# Substitutions in a minibinder against a cupin domain-containing protein

The surface that the binder covered on its target, a cupin domain-containing protein, combined several loops, a short acidic helix and a largely hydrophobic patch of strands. The binder was a helical miniprotein of 94 residues. All structures and binding changes here came from computational assessment of predicted interfaces, and none was measured.

Target sequence: MGKTGPDDDRGGDFSPVTAPQRAGERSVFACVSEVRPYRLMQGIVARAVHGEHVTVSVVDLEANLSMPEHRHLNEQVGVVLRGELTFTIGGETRRRRAGDMWVIPPGVPHHVVVGAEGCTVVESFAPPRTDWEDLERLEPGAGAWPG

Starting binder sequence: MRRRRDRRGLSRRERRRLRRRRRRARTNQLILDFYREVYAEMRADAKSDEELRQVLEFEEALEAFADGKITRKEFFKRIRKVMKKRGMWALFAY

Predicted starting complex, target first:
């Protein structure tokens, strides 16, 4: 990962690497410590891979963070891996802890308040988060999960 | 290329590229539809001369993107700049 994003002319041609092993070709495998993270905002760091149809992201959220309400065109689904957060989606509020899941339909406003121990979630977006292409990238490194 | 062409002129690779282009166009329309709604909201809330200038800047980016004059990446760069000024930057964060 770390090459051009899914928006370039090659963005939708994410093919599994099974035979032709040419130097410089993008790998279809990655791990949390290898990708260059996105700093989505202060206290929120995302490590993501982008397919043709979806983005999958492992997100570390700083303890006690309160994120402003926002929305995006992408459908989002997710699950908590570590810690907890309180999610307000479309006006409905629920606490989510490890193993808890959610769906945010396209365009639905949502807000999070992160627990005192921080939180790590996995989330997926469809269509892919091409709006992240120009965000600040950090150097690769281990996230809070898997630890 | 090693692929056989289909019946009368398109390889598997060429067909895949056409499908990707069509998908990209559909996604671009979703982006436009969504950000036109954001634009309408910004316009309705604008009060100061500065805010009105920001609405015009946002509209200009929408028009350029709709007309194919700028890329998706350039579009997001432009509207992110405006949205940060309006305190709406969280739309890109999570």

Each variant was compared with the parent, meaning the best design up to that point. Substitutions always refer to the binder.

## Helix 1 and the C-terminal end

As far as predicted binding went, p.Arg20Tyr/p.Phe92Tyr was neutral, and the parent stayed. In helix 1, Arg20 had no steady partner, whereas Tyr20 lay against target Gly12 and hydrogen-bonded to the backbone of target Asp13. In helix 4, position 92 exchanged target Asp131 and Trp132 for Arg71 and Arg129. The pose shifted and binder Ala90 and Leu91 left target His70, so gains and losses may have cancelled.

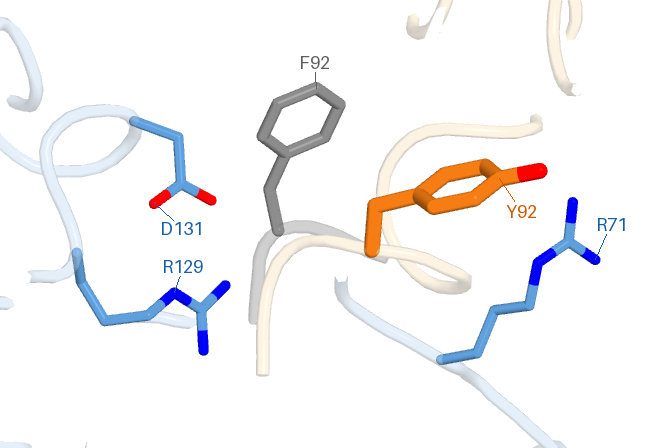
The p.Phe92Tyr site with target Arg71, Arg129 and Asp131; close-ups show the old side chain in gray, the new one in orange and target residues in blue. Each close-up shows one of several predicted models, with close polar atoms joined by dashes; some don't hold up in repeat predictions, and the text doesn't count them.

The sequence containing p.Phe34Gln/p.Phe76Trp was predicted to bind more loosely and was dropped. Phe34, in helix 1, had rested on the target's Arg71, His72 and Leu73. In a shifted pose, Gln34 instead met target Pro127, Pro128 and Thr130. Trp76, in helix 3, kept target Thr130 and Asp131 and added Glu133 and Asp134. The new hydrogen bonds at both positions perhaps failed to repay the lost aromatic packing, though either substitution could have been responsible.

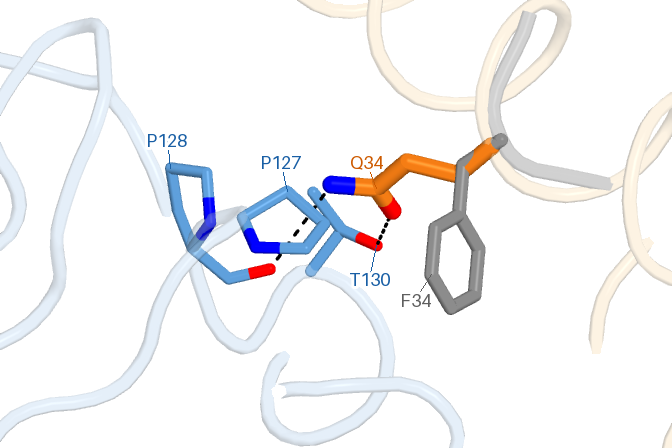
The p.Phe34Gln site with target Pro127, Pro128 and Thr130, with the old binder laid onto the new pose.

The p.Ala93Pro variant was expected to bind less strongly and was also set aside. Ala93, in the C-terminal tail, had touched target Met41. Proline instead touched target Leu135 and made backbone hydrogen bonds to Arg129 and Trp132. Meanwhile, binder Phe92 lost its bond to target Trp132, and binder Tyr94 left target Leu61. Proline's ring restricts the backbone, which may have kept the tail from seating well.

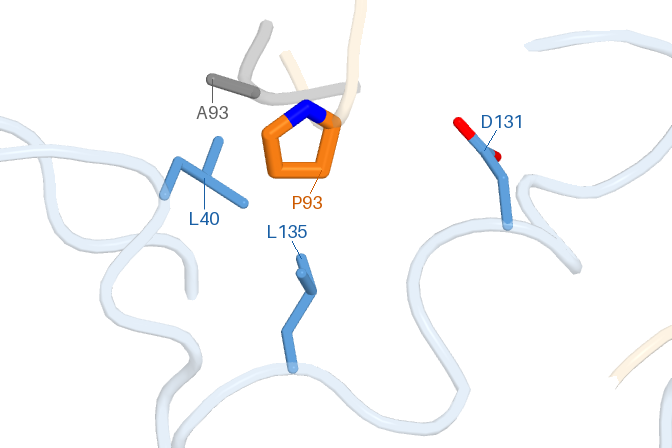
The p.Ala93Pro site with target Leu40, Asp131 and Leu135, with the old binder laid onto the new pose.

For modelled binding, p.Arg23Leu was beneficial, and this variant became the parent. Arg23, in helix 1, had formed a salt bridge with target Glu52 and leaned on His53. Leucine gave up the charge pair but packed against both residues. An exposed salt bridge often contributes little, because water solvates both partners well, so a less flexible, nonpolar side chain plausibly suited this spot better.

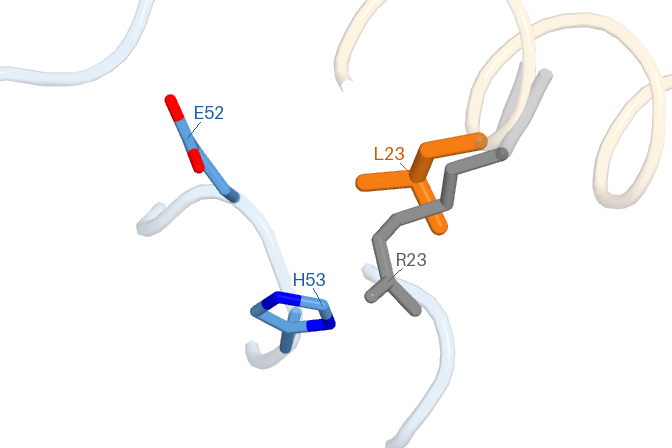
The p.Arg23Leu site with target Glu52 and His53.

The sequence containing p.Phe34Ile/p.Leu91Ala was predicted to bind far more loosely and was discarded. In the parent, Phe34 had covered target Arg71 through Leu73, while Leu91 in helix 4 lay against target His70 and Arg71. The variant could not be placed reliably, so its contacts were unknown. Shrinking both side chains may have removed too much support from the same target loop.

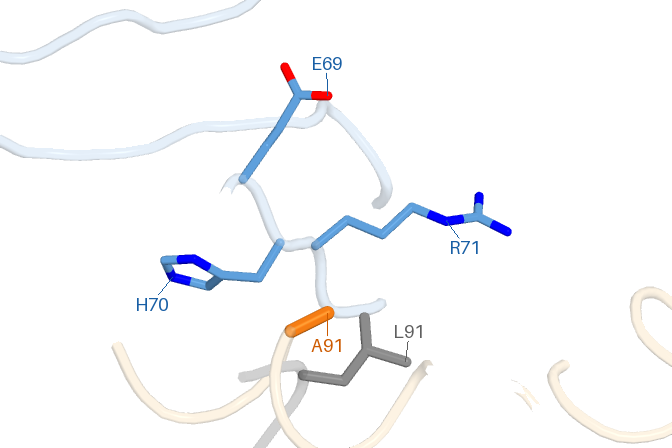
The p.Leu91Ala site with target Glu69, His70 and Arg71.

## Along helices 1, 3 and 4

The p.Lys73Arg variant was expected to bind about as strongly as the parent, which was retained. Both side chains lay against target Glu133 and Asp134 from helix 3, consistent with either long, positive residue suiting this acidic stretch.

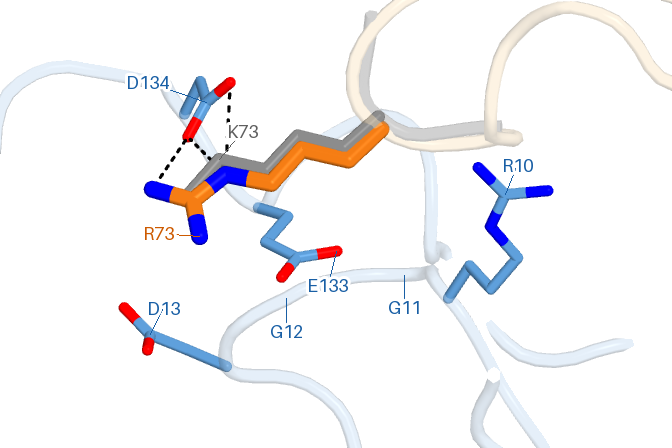
The p.Lys73Arg site with target Arg10 through Asp13, Glu133 and Asp134.

In terms of predicted binding, p.Arg17Ile was neutral and was not kept. Arg17, in helix 1, had only grazed target Asp7, and isoleucine found no lasting partner. There was apparently little to lose here.

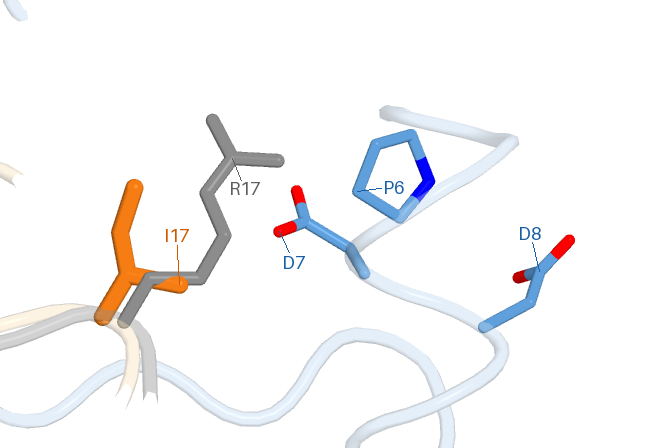
The p.Arg17Ile site with target Pro6, Asp7 and Asp8.

The sequence containing p.Glu41Phe/p.Ala90Ser was predicted to bind more loosely and was rejected. Glu41, in helix 1, had formed a salt bridge with target Arg71, and phenylalanine offered no contact in its place. In helix 4, Ala90 had sat against target Pro68 and His70, which the more polar serine only brushed. The pose moved as well. Losing the charge pair was a plausible cause, but it was not tested separately.

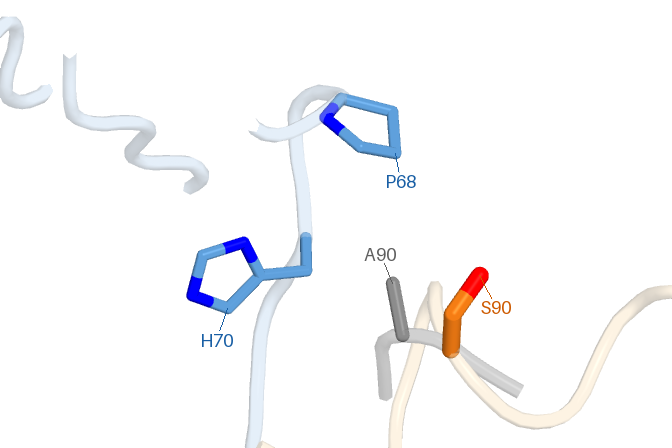
The p.Ala90Ser site with target Pro68 and His70.

The p.Leu30Met/p.Phe76Leu variant was computed to bind less strongly, so the parent stood. In helix 1, Met30 settled against target Pro127, which Leu30 had hardly reached. In helix 3, Leu76 kept target Thr130 but lost the phenylalanine's contact with Asp131. A flat ring may have covered that helix better, although the two effects could not be separated.

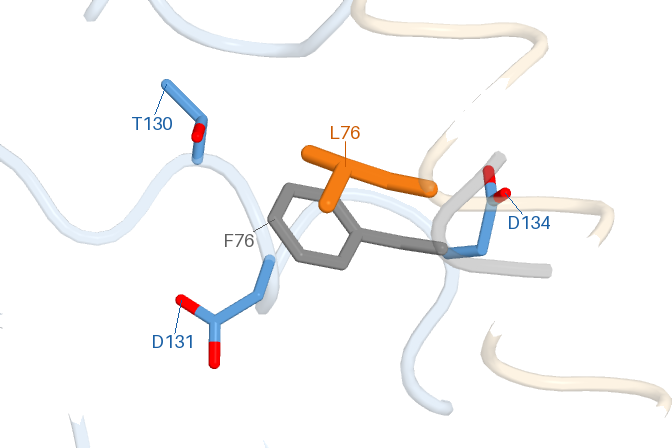
The p.Phe76Leu site with target Thr130, Asp131 and Asp134.

As far as computed binding went, p.Arg80Gly was detrimental and went no further. From helix 3, Arg80 had hydrogen-bonded to the backbone of target Asp131, formed a salt bridge with Asp134 and rested on Leu135. Glycine did none of this, and the pose shifted. Arginine's charged tip and long stem seemed well matched to this site, and glycine may also have destabilized the binder helix.

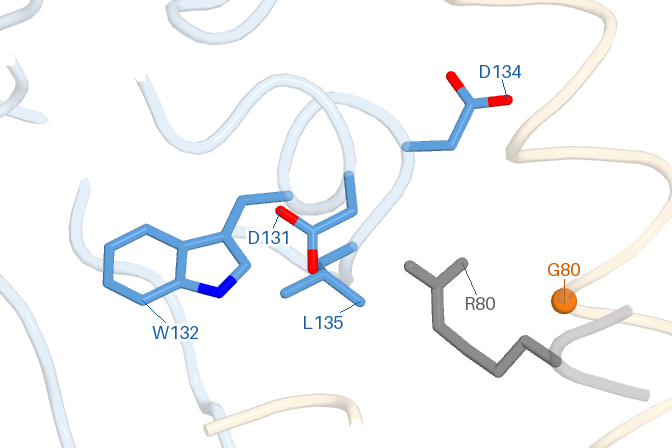
The p.Arg80Gly site with target Asp131, Trp132, Asp134 and Leu135.

The sequence containing p.Phe92Tyr alone was predicted to bind with essentially unchanged tightness and was not adopted. As before, position 92 traded a backbone hydrogen bond to target Trp132 for one to Arg129, and the tyrosine lay against target Arg71. In the shifted pose, binder Ala93 bonded to target Trp132, while binder Arg80 lost its bond to target Asp131. This looked like an even exchange.

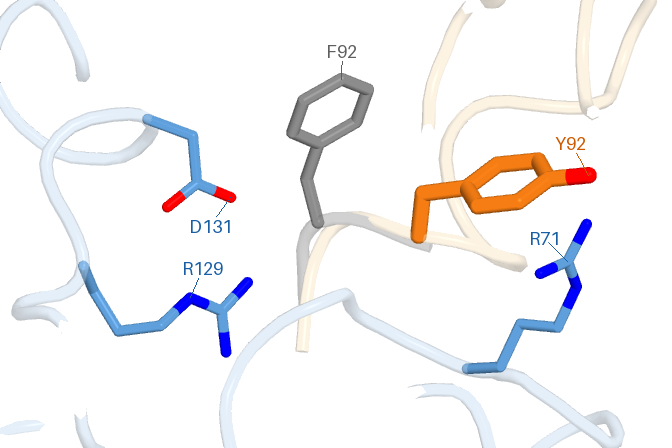
The p.Phe92Tyr site with target Arg71, Arg129 and Asp131.

## Around helix 3 and the tail

The p.Thr71Arg variant was expected to bind about as strongly, leaving the parent in place. Binder Thr71, in the loop before helix 3, had skimmed target Gly12. Arginine extended along target Asp9 through Gly12 but touched them only lightly, so its extra reach apparently added little.

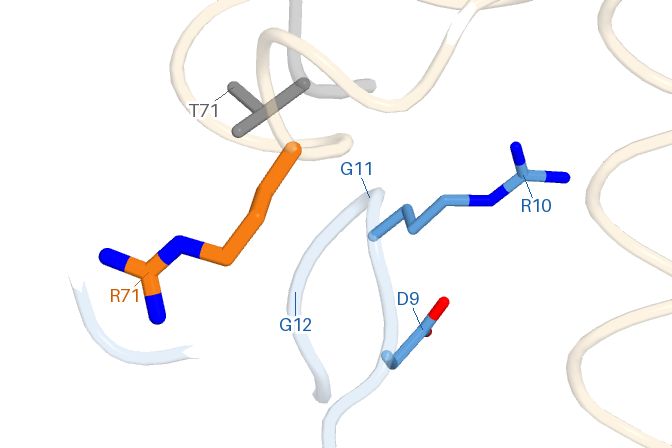
The p.Thr71Arg site with target Asp9, Arg10, Gly11 and Gly12.

For predicted binding, p.Phe76His/p.Tyr94Ile was beneficial, and this variant became the parent, with Leu23 still in place. His76 preserved the ring's packing against target Thr130 and Asp131 and added a hydrogen bond to the Thr130 backbone.

At the C-terminus, Ile94 gave up tyrosine's hydrogen bond to target Glu123 and its packing against His70. It stayed against target Leu61, Met67 and Glu123, gained Val59, and bonded through its backbone to target His70 and His110 instead of His72. Binder Arg72 also gained a salt bridge with target Glu133. A branched aliphatic side chain plausibly suited the hydrophobic patch, and a polar ring the acidic helix, but neither substitution could be credited alone.

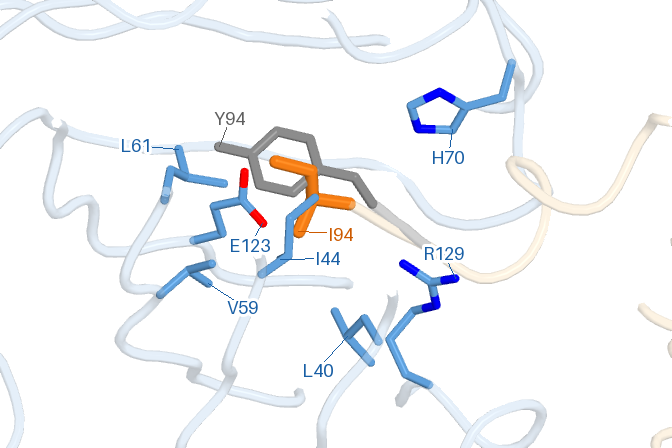
The p.Tyr94Ile site with target Leu40, Ile44, Val59, Leu61, His70, Glu123 and Arg129.

The sequence containing p.Lys73Arg, built on this new parent, was predicted to bind about as tightly and was not kept. Lysine had lain against target Glu133 and Asp134. Arginine stayed against Asp134 and hydrogen-bonded to the Glu133 backbone, but the two basic residues again appeared interchangeable.

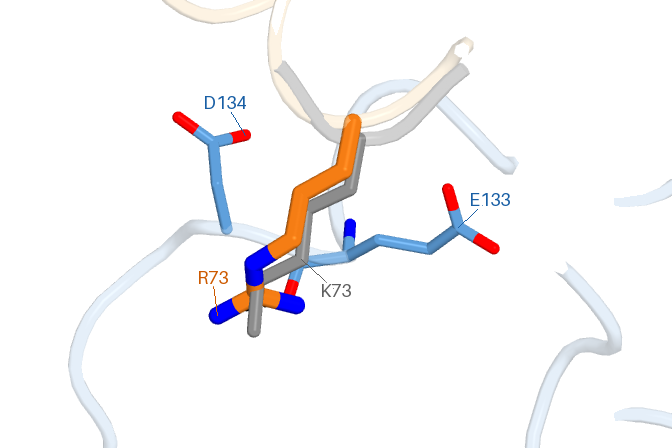
The p.Lys73Arg site with target Glu133 and Asp134.

The p.Arg72Leu variant was predicted to bind less strongly and was dropped. At the start of helix 3, leucine retained the packing against target Thr130 but could not form arginine's salt bridge with Glu133. New contacts from binder Thr27 and Asn28 to target Pro127 and Pro6, respectively, did not compensate. Unlike at position 23, the charge seemed to matter here, perhaps because it faced a cluster of acidic residues.

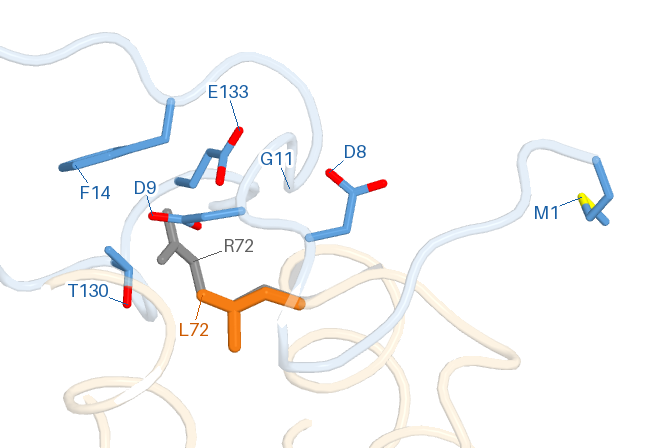
The p.Arg72Leu site with target Met1, Asp8, Asp9, Gly11, Phe14, Thr130 and Glu133.

## Helix 4 and positions toward the N-terminus

As far as modelled binding went, p.Ala90Leu was neutral, and the parent stayed. Alanine had touched target Pro68 and His70, whereas leucine touched His70 and Arg71 in a shifted pose. The larger side chain seemed to be accommodated by moving the contact rather than improving it.

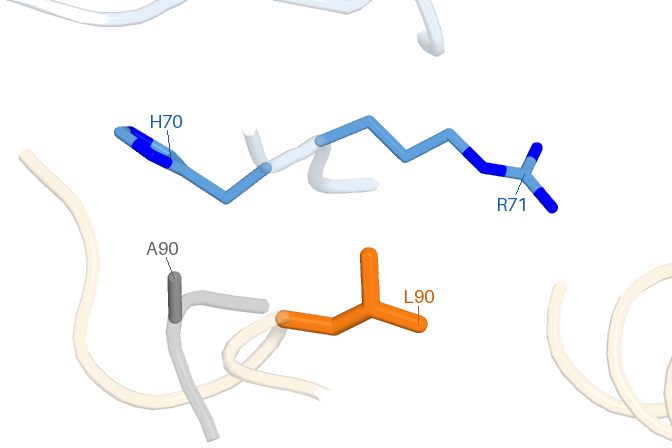
The p.Ala90Leu site with target His70 and Arg71, with the old binder laid onto the new pose.

The sequence containing p.Thr71Ser was predicted to bind with much the same tightness and was not carried forward. Neither threonine nor serine engaged the target steadily from this binder loop, which fitted the earlier indifference to arginine.

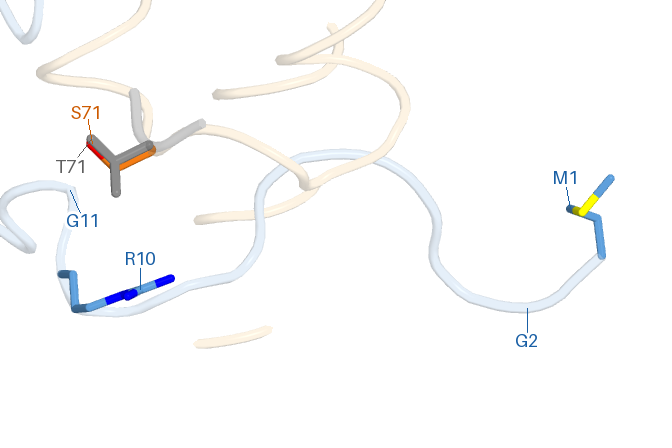
The p.Thr71Ser site with target Met1, Gly2, Arg10 and Gly11.

The p.Arg13Asn variant was expected to bind about as strongly and did not replace the parent. Neither residue at this helix 1 position had a persistent target contact. As in the preceding variant, binder Arg20 came away from target Glu52 at no evident cost.

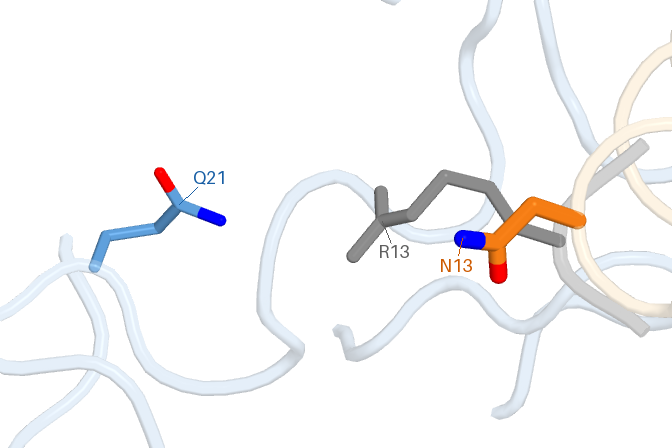
The p.Arg13Asn site with target Gln21.

## The interface as a whole

The best design was p.Arg23Leu/p.Phe76His/p.Tyr94Ile. It was predicted to bind better than the starting sequence, and its interface was modelled with confidence.

Final binder sequence: MRRRRDRRGLSRRERRRLRRRRLRARTNQLILDFYREVYAEMRADAKSDEELRQVLEFEEALEAFADGKITRKEFHKRIRKVMKKRGMWALFAI

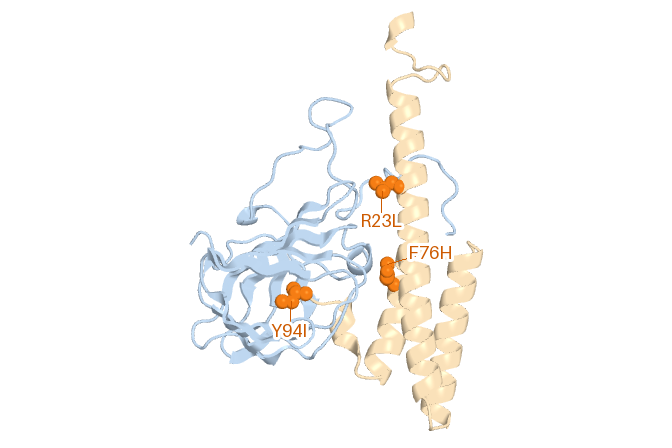
The whole final complex, with the target in pale blue, the binder in pale orange and side chains that differ from the start as orange spheres.

Along the target's acidic stretch from Thr130 to Leu135, the predictions favored long, positive side chains on the binder: arginine at 72 and 80, and either lysine or arginine at 73. Against target Glu52 and His53, however, they preferred leucine to arginine at binder position 23. They also favored the combination of histidine at 76, facing target Thr130, and isoleucine at 94, on the patch around target Val59, Leu61 and Met67.

At the target loop from His70 to Leu73, the predictions supported keeping the binder's aromatic Phe34, hydrophobic Leu91 and acidic Glu41, although each was changed only alongside another substitution. Binder positions 13, 17 and 71 tolerated the replacements tried, as did position 90 with leucine and 92 with tyrosine.

The predictions argued against proline at 93, glycine at 80, leucine at 72 and, most strongly, shrinking Phe34 and Leu91 together.